Designing a nanobody against an actinomycete acyltransferase

The target is an acyltransferase from Actinomycetes, or possibly one domain of it. The binding site is made mostly of loops, bordered by a little helix and strand, and mixes exposed leucines with charged side chains.

The target sequence is: MSVQYARCIEVGRGFYLGDRSRVLALSLDGIRIGDRVTIRENAWIQCASSPYNPGQSLSIGEGTYIGPYSVIGVGGPIEIGPRCQFGAGVTLIAENHDVTEAGVSASEVTRRGISIGSGTWIGHRATVLDGVTLGSNCVVGAGAVVTKSFPDGSTLVGVPARRIDRGATDGV

The starting binder, a nanobody of 116 residues, is: QVQLQESGGGLVQAGGSLRLSCAASGNISSFFMLGWYRQAPGKEREFVAGIVYDDPLYADSVKGRFTISRDNAKNTVYLQMNSLKPEDTAVYYCAALEGVGTERYWGQGTQVTVSS

In silico complex, binder last:
Amino acid sequence: MSVQYARCIEVGRGFYLGDRSRVLALSLDGIRIGDRVTIRENAWIQCASSPYNPGQSLSIGEGTYIGPYSVIGVGGPIEIGPRCQFGAGVTLIAENHDVTEAGVSASEVTRRGISIGSGTWIGHRATVLDGVTLGSNCVVGAGAVVTKSFPDGSTLVGVPARRIDRGATDGV
Amino acid sequence: QVQLQESGGGLVQAGGSLRLSCAASGNISSFFMLGWYRQAPGKEREFVAGIVYDDPLYADSVKGRFTISRDNAKNTVYLQMNSLKPEDTAVYYCAALEGVGTERYWGQGTQVTVSS
């Protein structure tokens, strides 16, 4: 595993960082990791897209489990509540570029951040995009792409993700 | 409690230069982050430049034009702003963070206006 700028990281007791994970911790407010957080193998945490473009901050609440091959791209602040569970290959990207008639703008970047409430479960290979606030105790189906915010207790599926009634039987 | 006071703002023509200063009441040599944010009317406050421990960092929009530095003996942080553009017009705020996860302190702000 590789940890760059480890001085920017404050960790609680029992933190596990799996083999071959990469952390670039350079950020304006640092990285705070609670007690008994698990980040599995081959994770990629990037708080700066380059040495000259730092992200704001990352916080991960106590007891949260992040599956292998997960990607956390910090532009705006990312706040993950306690006791969340992420499947393998989950992607959080708190940065977005504008697309205009002239193409992708390098200077028009949004960094609103991502917030995930406590106890939320995020299925394998799901993606959460910049500006999203998910409440507590949400369930995000495998492969879903969450592009907007949802309140506590939401069950989300699809691309783009939509809230469904728990009575639905479509394989979430 | 850390108090921060900015100075050096003003009106300048495009292409000109200004140097902002931020005097701190505490010992800045041990701070996690010292830097500058700015807020243009109708926009959110955005990062401009900062020193995280000993590493200077810059927003893409100011890289190559602005230089951050500090003088620990004077407890002062500087922002040298060169090649100013009208889009640099904003209130500039000094910011400090004593440690990871601690409260961020802000100055009162200083106005920078860049005319074309």
């Amino acid at each position: 595993m590789s940890v760059q700028y480890a001085r920017c990281i404050e960790v609680g007791r029992g933190f596990y960082l799996g083999d071959r994970s990469r952390v670039l911790a350079l950020s304006l407010d640092g990285i705070r990791i609670g007690d008994r957080v698990t980040i599995r193998e081959n994770a990629w945490i990037q708080c700066a897209s380059s040495p000259y473009n730092p992200g704001q901050s990352l916080s991960i609440g106590e007891g949260t489990y992040i599956g292998p091959y997960s990607v956390i791209g910090v532009g705006g602040p990312i706040e993950i509540g306690p006791r969340c569970q992420f499947g393998a290959g989950v992607t959080l990207i708190a940065e977005n570029h504008d697309v205009t008639e002239a193409g992708v703008s390098a200077s028009e970047v949004t960094r609103r951040g991502i917030s995930i409430g406590s106890g939320t479960w995020i299925g394998h290979r799901a993606t959460v995009l910049d500006g999203v606030t998910l409440g507590s105790n949400c369930v995000v189906g495998a492969g879903a792409v969450v592009t907007k915010s949802f309140p506590d207790g939401s069950t989300l599926v699809g691309v783009p993700a939509r809230r469904i009634d728990r009575g639905a039987t479509d394989g979430v | 409690q850390v108090q921060l006071q900015e100075s050096g703002g003003g009106l300048v023509q495009a292409g000109g230069s200004l140097r902002l200063s931020c005097a701190a009441s505490g010992n800045i040599s041990s701070f996690f982050m010292l830097g500058w944010y700015r807020q243009a009317p109708g926009k959110e406050r955005e990062f401009v430049a900062g020193i995280v421990y000993d590493d200077p960092l810059y927003a893409d929009s100011v890289k190559g034009r602005f230089t951050i530095s500090r003088d620990n003996a004077k407890n002062t942080v500087y922002l040298q702003m060169n090649s100013l553009k009208p889009e640099d017009t904003a209130v500039y705020y000094c910011a400090a963070l004593e440690g990871v996860g601690t409260e961020r302190y802000w100055g009162q702000g200083t106005q920078v206006t860049v005319s074309s």

All structures here are predicted, and every verdict on binding is computed from them, not measured. Residues are numbered sequentially along each chain, not by an antibody scheme. Each trial makes swaps in the working design, meaning the best design so far.

In the starting binder, F32 of CDR1 rests against target C8, D29 and G30, while Y53 of CDR2 lies against target R7. Is the F32L/Y53R variant predicted to be a stronger or weaker binder? Weaker. It finds no reliable placement, so the starting design stays. Leucine may cover less surface than the ring, and arginine may be repelled by target R7.

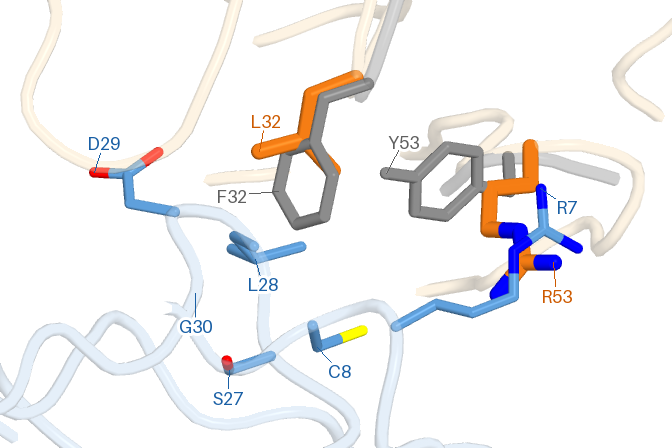
F32L/Y53R is laid onto the earlier pose near target R7, C8 and D29, with old side chains gray, new ones orange and target residues blue. In every panel, a dashed line is a polar contact in that particular model; the description keeps to bonds found in a majority of the models.

Binder L57 in CDR2 touches target L26 and P54, and binder L97 in CDR3 touches target D29. If you were ordering L57W/L97Y, should you expect better or worse binding? Worse; predicted binding drops. The modelled complex is too uncertain to read, though one or both rings may be too bulky for spaces that suit leucine.

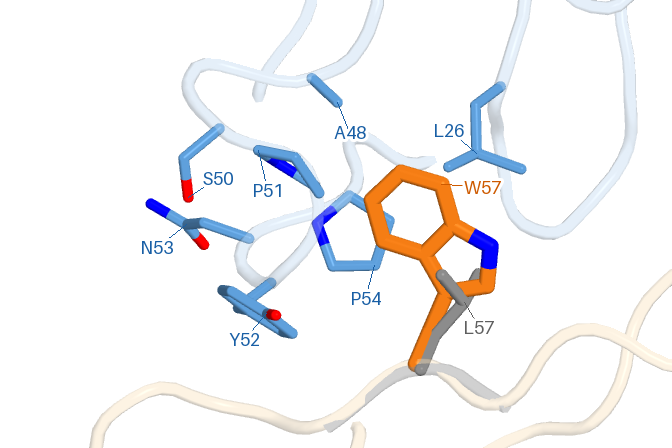
L57W is overlaid on the earlier pose beside target L26, P51 and P54.

Back in CDR1, F32 sits against target C8, D29 and G30, while its neighbor M33 only grazes target L28. Is F32Y/M33Q predicted to be the better binder? Yes, it is, and both swaps enter the working design.

Binder Y32 keeps the ring's contacts and adds hydrogen bonds to the backbone of target S27 and G30, while binder Q33 bonds to the backbone of target L28. Binder V100 also trades target C8 for target R32. Loops often leave backbone groups free to pair with polar side chains, which probably explains the gain, although the credit cannot be divided between the swaps.

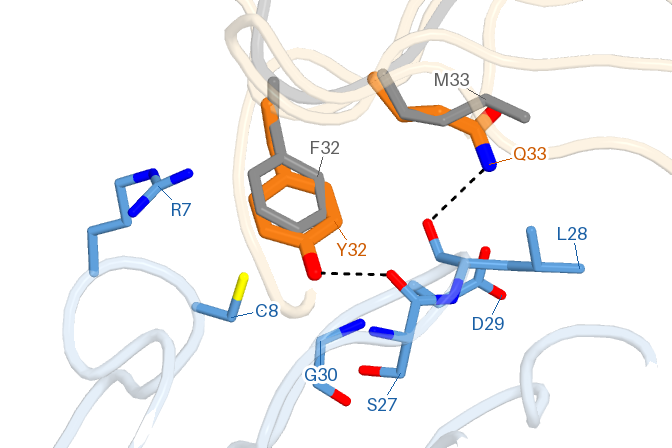
F32Y/M33Q is shown with target C8 and the stretch from S27 to G30.

Binder Y53 leans on target R7, and binder P56 has no consistent partner. Does predicted binding survive Y53G/P56T intact? Yes, and it improves greatly, so these swaps are carried forward too.

The new residues do little directly: G53 just brushes target R7, and T56 just brushes target P51. Their neighbors gain more. Binder V52 forms a backbone hydrogen bond with target R7, binder D55 settles against target L26, and binder L57 reaches target P51. Removing a bulky ring and a rigid proline together may let CDR2 fit more closely.

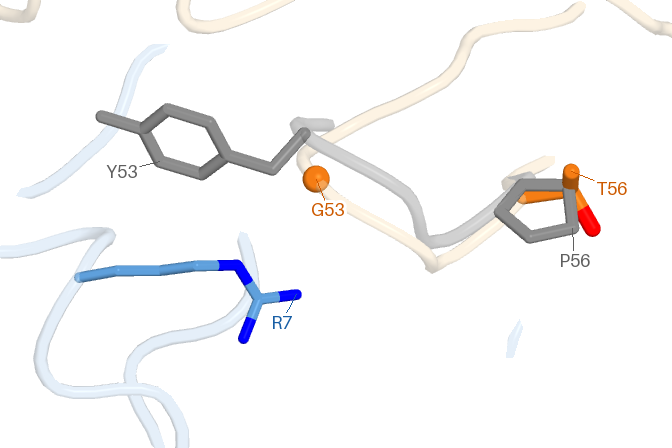
Y53G/P56T is shown with target R7.

Binder L57 now touches target L26, P51 and P54, while V100 in CDR3 meets target E10, G30 and R32. If the working design acquired L57F/V100T, which way would predicted binding move? Downward, most likely, and by a lot. No dependable pose emerges. Threonine is about the size of valine, so its polarity could be a problem, but so could the larger ring at 57.

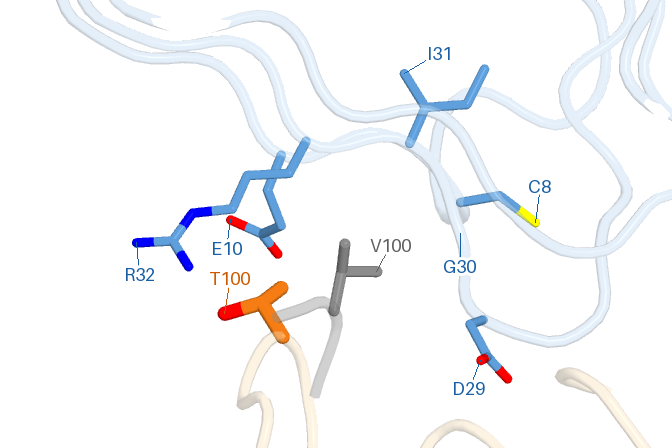
V100T is placed on the earlier pose among target E10, G30 and R32.

Binder D55 lies against target Y5 and L26 and forms a salt bridge with target R7, close to where binder L57 meets target L26, P51 and P54. Is D55L/L57F predicted to bind more strongly than the working design? No, more weakly.

L55 still touches target Y5 and L26 but cannot make the salt bridge, and F57 contacts target L26, L28, Y52 and P54. Binder Q33 gains a hydrogen bond to target D29. However, binder F47 loses target P54, binder V52 loses target L26, and binder Y58 loses its backbone hydrogen bond with target P51. The missing charge and the disturbed neighbors probably outweigh what the ring adds.

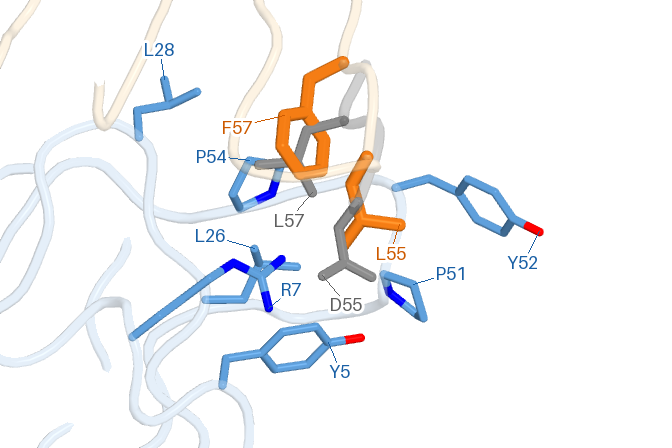
D55L/L57F is shown with target Y5, R7, L26, L28, Y52 and P54.

Binder Y32 covers target C8, D29 and G30 and bonds to the loop's backbone, while R104 in CDR3 makes a salt bridge with target D29. Is Y32W/R104S modelled as a stronger or weaker binder? Much weaker. Its contacts cannot be trusted, but tryptophan lacks tyrosine's hydroxyl and serine lacks arginine's charge and reach, so two holds on the same loop may be gone.

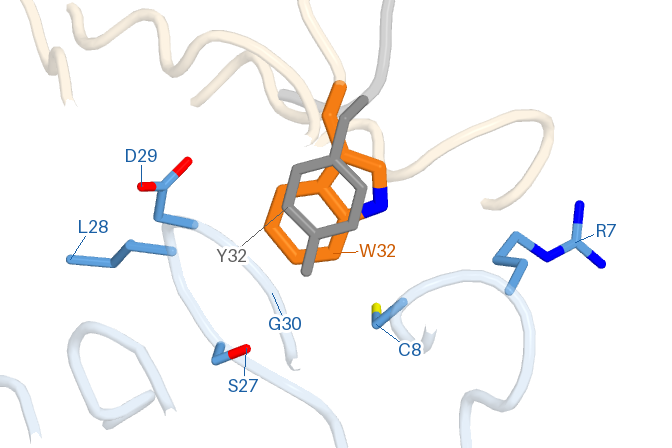
Y32W is shown beside target C8, S27, D29 and G30.

In CDR2, D55 pairs with target R7, and L57 sits on target L26, P51 and P54. Before ordering D55L/L57E, would you expect it to bind better or worse? Far worse, by the prediction, which settles on no clear arrangement. Besides giving up the salt bridge, this variant puts a charge against a leucine and two prolines, which would probably do little to replace the water around it.

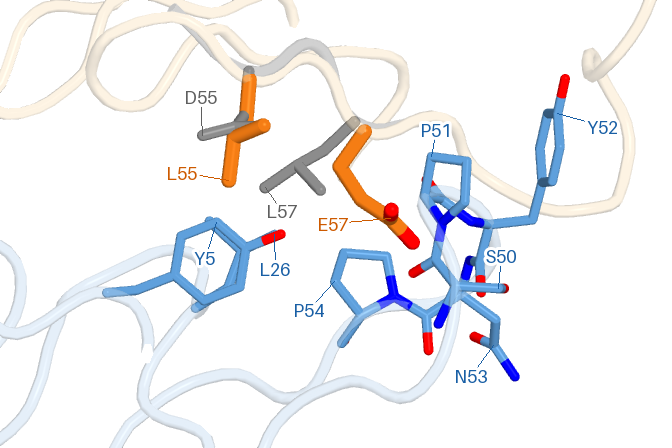
D55L/L57E is laid onto the earlier pose near target Y5, L26, P51 and P54.

In CDR3, G101 makes only glancing contact with target R32, and R104 pairs with target D29. Is G101S/R104S predicted to be the better binder? No, it is predicted to be far worse, with no credible docking. Both variants carrying R104S fare badly, which points toward the salt bridge, though replacing glycine could also restrict the loop's shape.

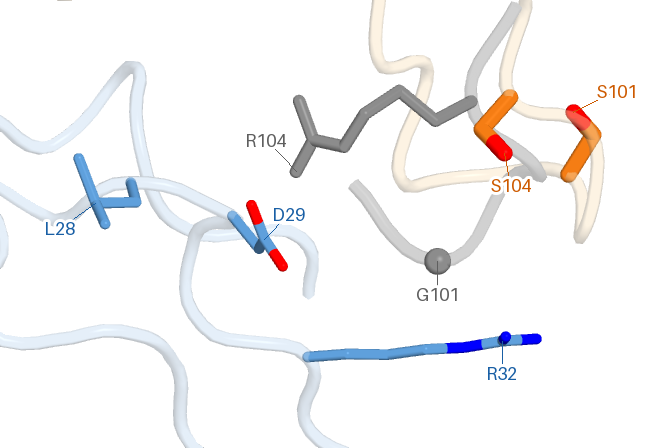
G101S/R104S is overlaid on the earlier pose with target L28, D29 and R32.

Binder Y32 bonds to the backbone of target S27 and G30, and binder D55 engages target Y5, R7 and L26. Does predicted binding come through Y32L/D55T intact? No, it weakens sharply. The binder's position becomes uncertain, plausibly because leucine's side chain cannot form hydrogen bonds and threonine has no charge to offer target R7.

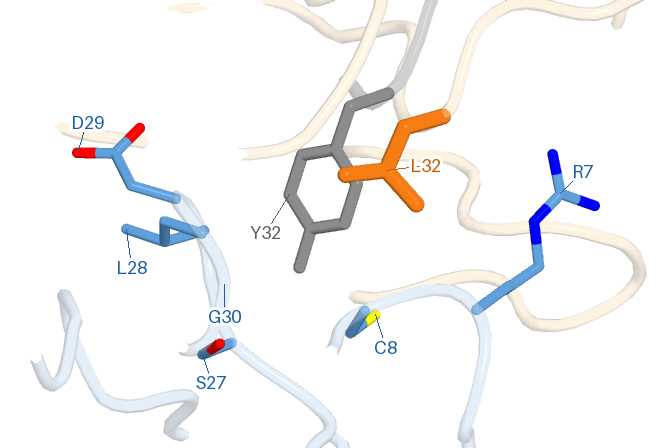
Y32L is shown with target C8, S27, D29 and G30.

Binder V52 touches target L26 and has a backbone hydrogen bond with target R7, while binder L97 rests on target D29. Were the working design to take on V52I/L97N, where would predicted binding go? Most likely a long way down.

I52 keeps the backbone bond but loses target L26. N97 forms a hydrogen bond to target D29, binder G101 gains a backbone bond to the same residue, and binder V100 picks up target C8. Yet binder Q33 and Y58 lose their bonds to target L28 and P51, respectively, and binder D55 leaves target L26. The binder seems to gain around CDR3 at the expense of the other two loops, so new hydrogen bonds need not mean a better interface.

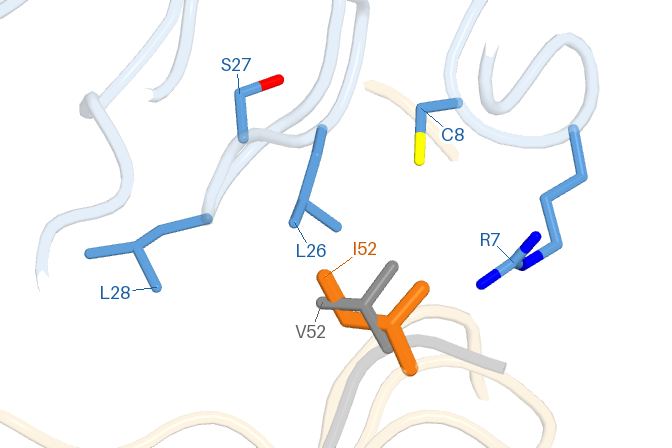
V52I is shown near target R7, C8 and L26.

Binder Y32 and L97 both press on target D29, with the tyrosine also bonding to the backbone nearby. Is Y32L/L97F expected to bind more strongly? No, far more weakly, and no trustworthy complex results. A ring at 97 apparently does not make up for the ring and hydroxyl removed at 32, and it may add crowding of its own.

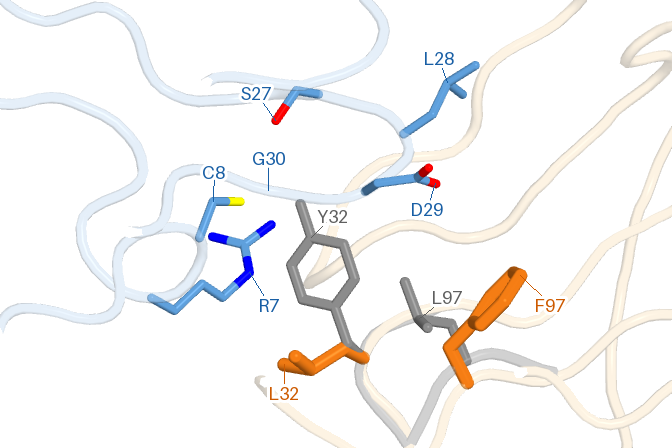
Y32L/L97F is placed on the earlier pose beside target C8, D29 and G30.

Binder Q33 bonds to the backbone of target L28, and binder D55 holds target R7 while touching target Y5 and L26. Is Q33R/D55L computed to be stronger or weaker than the working design? Much weaker. There are no reliable contacts to explain why, but arginine may be too long to make glutamine's bond, compounding the loss of the salt bridge.

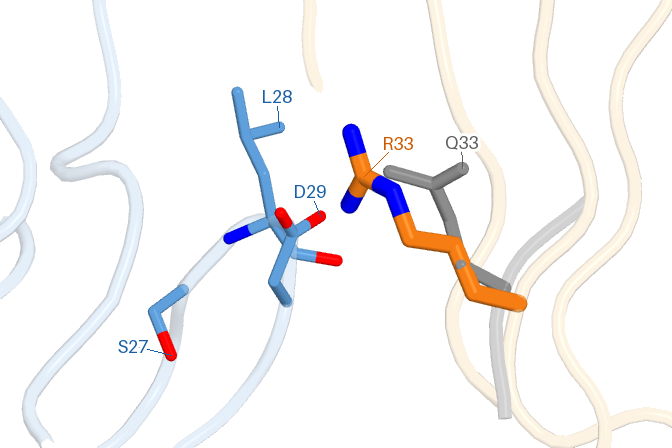
Q33R is laid onto the earlier pose by target S27, L28 and D29.

Binder V100 lies against target E10, G30 and R32, and binder D55 against target Y5, R7 and L26. If D55L/V100S were on your order form, should you expect better or worse binding? Worse; predicted binding falls steeply, and the pose is unresolved. Both polar replacements for V100 accompany large losses, which suggests that its nonpolar surface matters, though neither is tested alone.

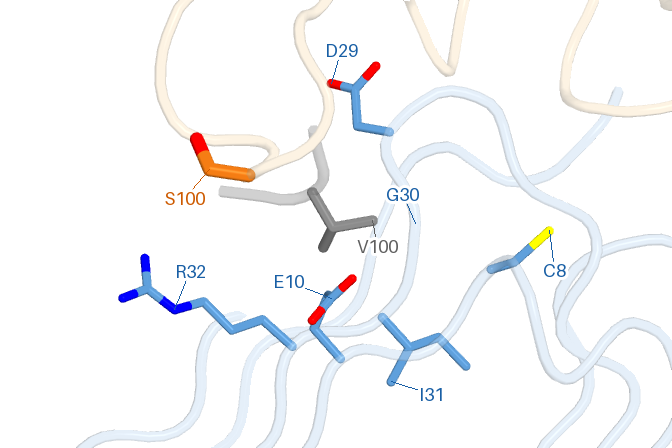
V100S is overlaid on the earlier pose among target E10, G30 and R32.

Binder Q33 and R104 hold adjacent target residues, the backbone of L28 and the charge of D29. Does predicted binding survive Q33M/R104F? No, it weakens greatly, leaving no convincing placement. Restoring methionine likely forfeits the hydrogen bond, and phenylalanine offers bulk but no charge to pair with the aspartate.

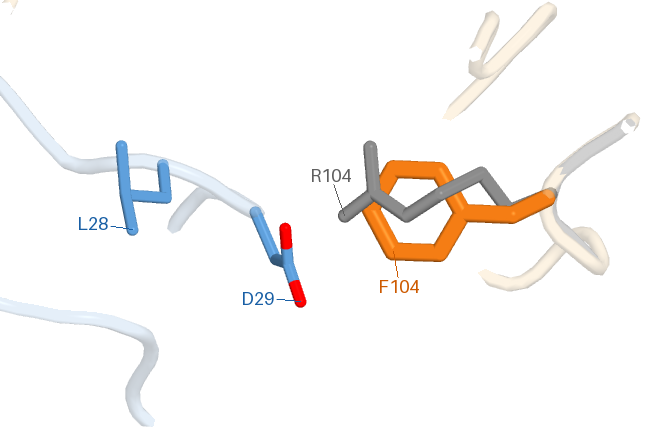
R104F is placed on the earlier pose next to target L28 and D29.

The best design overall carries F32Y/M33Q/Y53G/P56T. It is predicted to bind far better than the start, and its interface is modelled with moderate confidence.

Its sequence is: QVQLQESGGGLVQAGGSLRLSCAASGNISSFYQLGWYRQAPGKEREFVAGIVGDDTLYADSVKGRFTISRDNAKNTVYLQMNSLKPEDTAVYYCAALEGVGTERYWGQGTQVTVSS

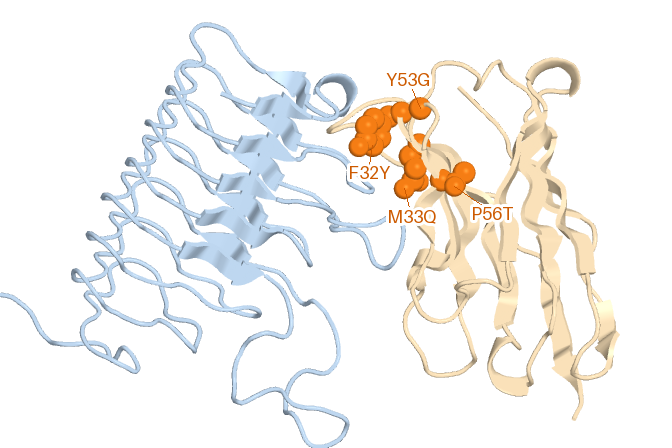
The whole final complex is shown with the target pale blue, the binder pale orange and the side chains that differ from the start as orange spheres.

Because the swaps come in pairs, preferences at single positions are inferences. The predictions favor a binder that grips the target loop from S27 to G30, using tyrosine at binder position 32 and glutamine at 33 for backbone hydrogen bonds, and arginine at 104 for the charge of target D29. In CDR2 they favor glycine at 53 together with threonine at 56, and aspartate at 55 opposite target R7. Modest nonpolar side chains suit the rest: binder V52 and L57 around target L26, binder L97 on target D29, and binder V100 beside target G30. Binder F47, Y58 and K63, never varied, support the target loop from P51 to P54.

The predictions disfavor variants that give up either salt bridge or the CDR1 hydrogen bonds, put aromatic rings at binder 57 or 97, or make binder 57, 97 or 100 polar. On this target, they favor adding contacts in ways that leave the main existing ones in place.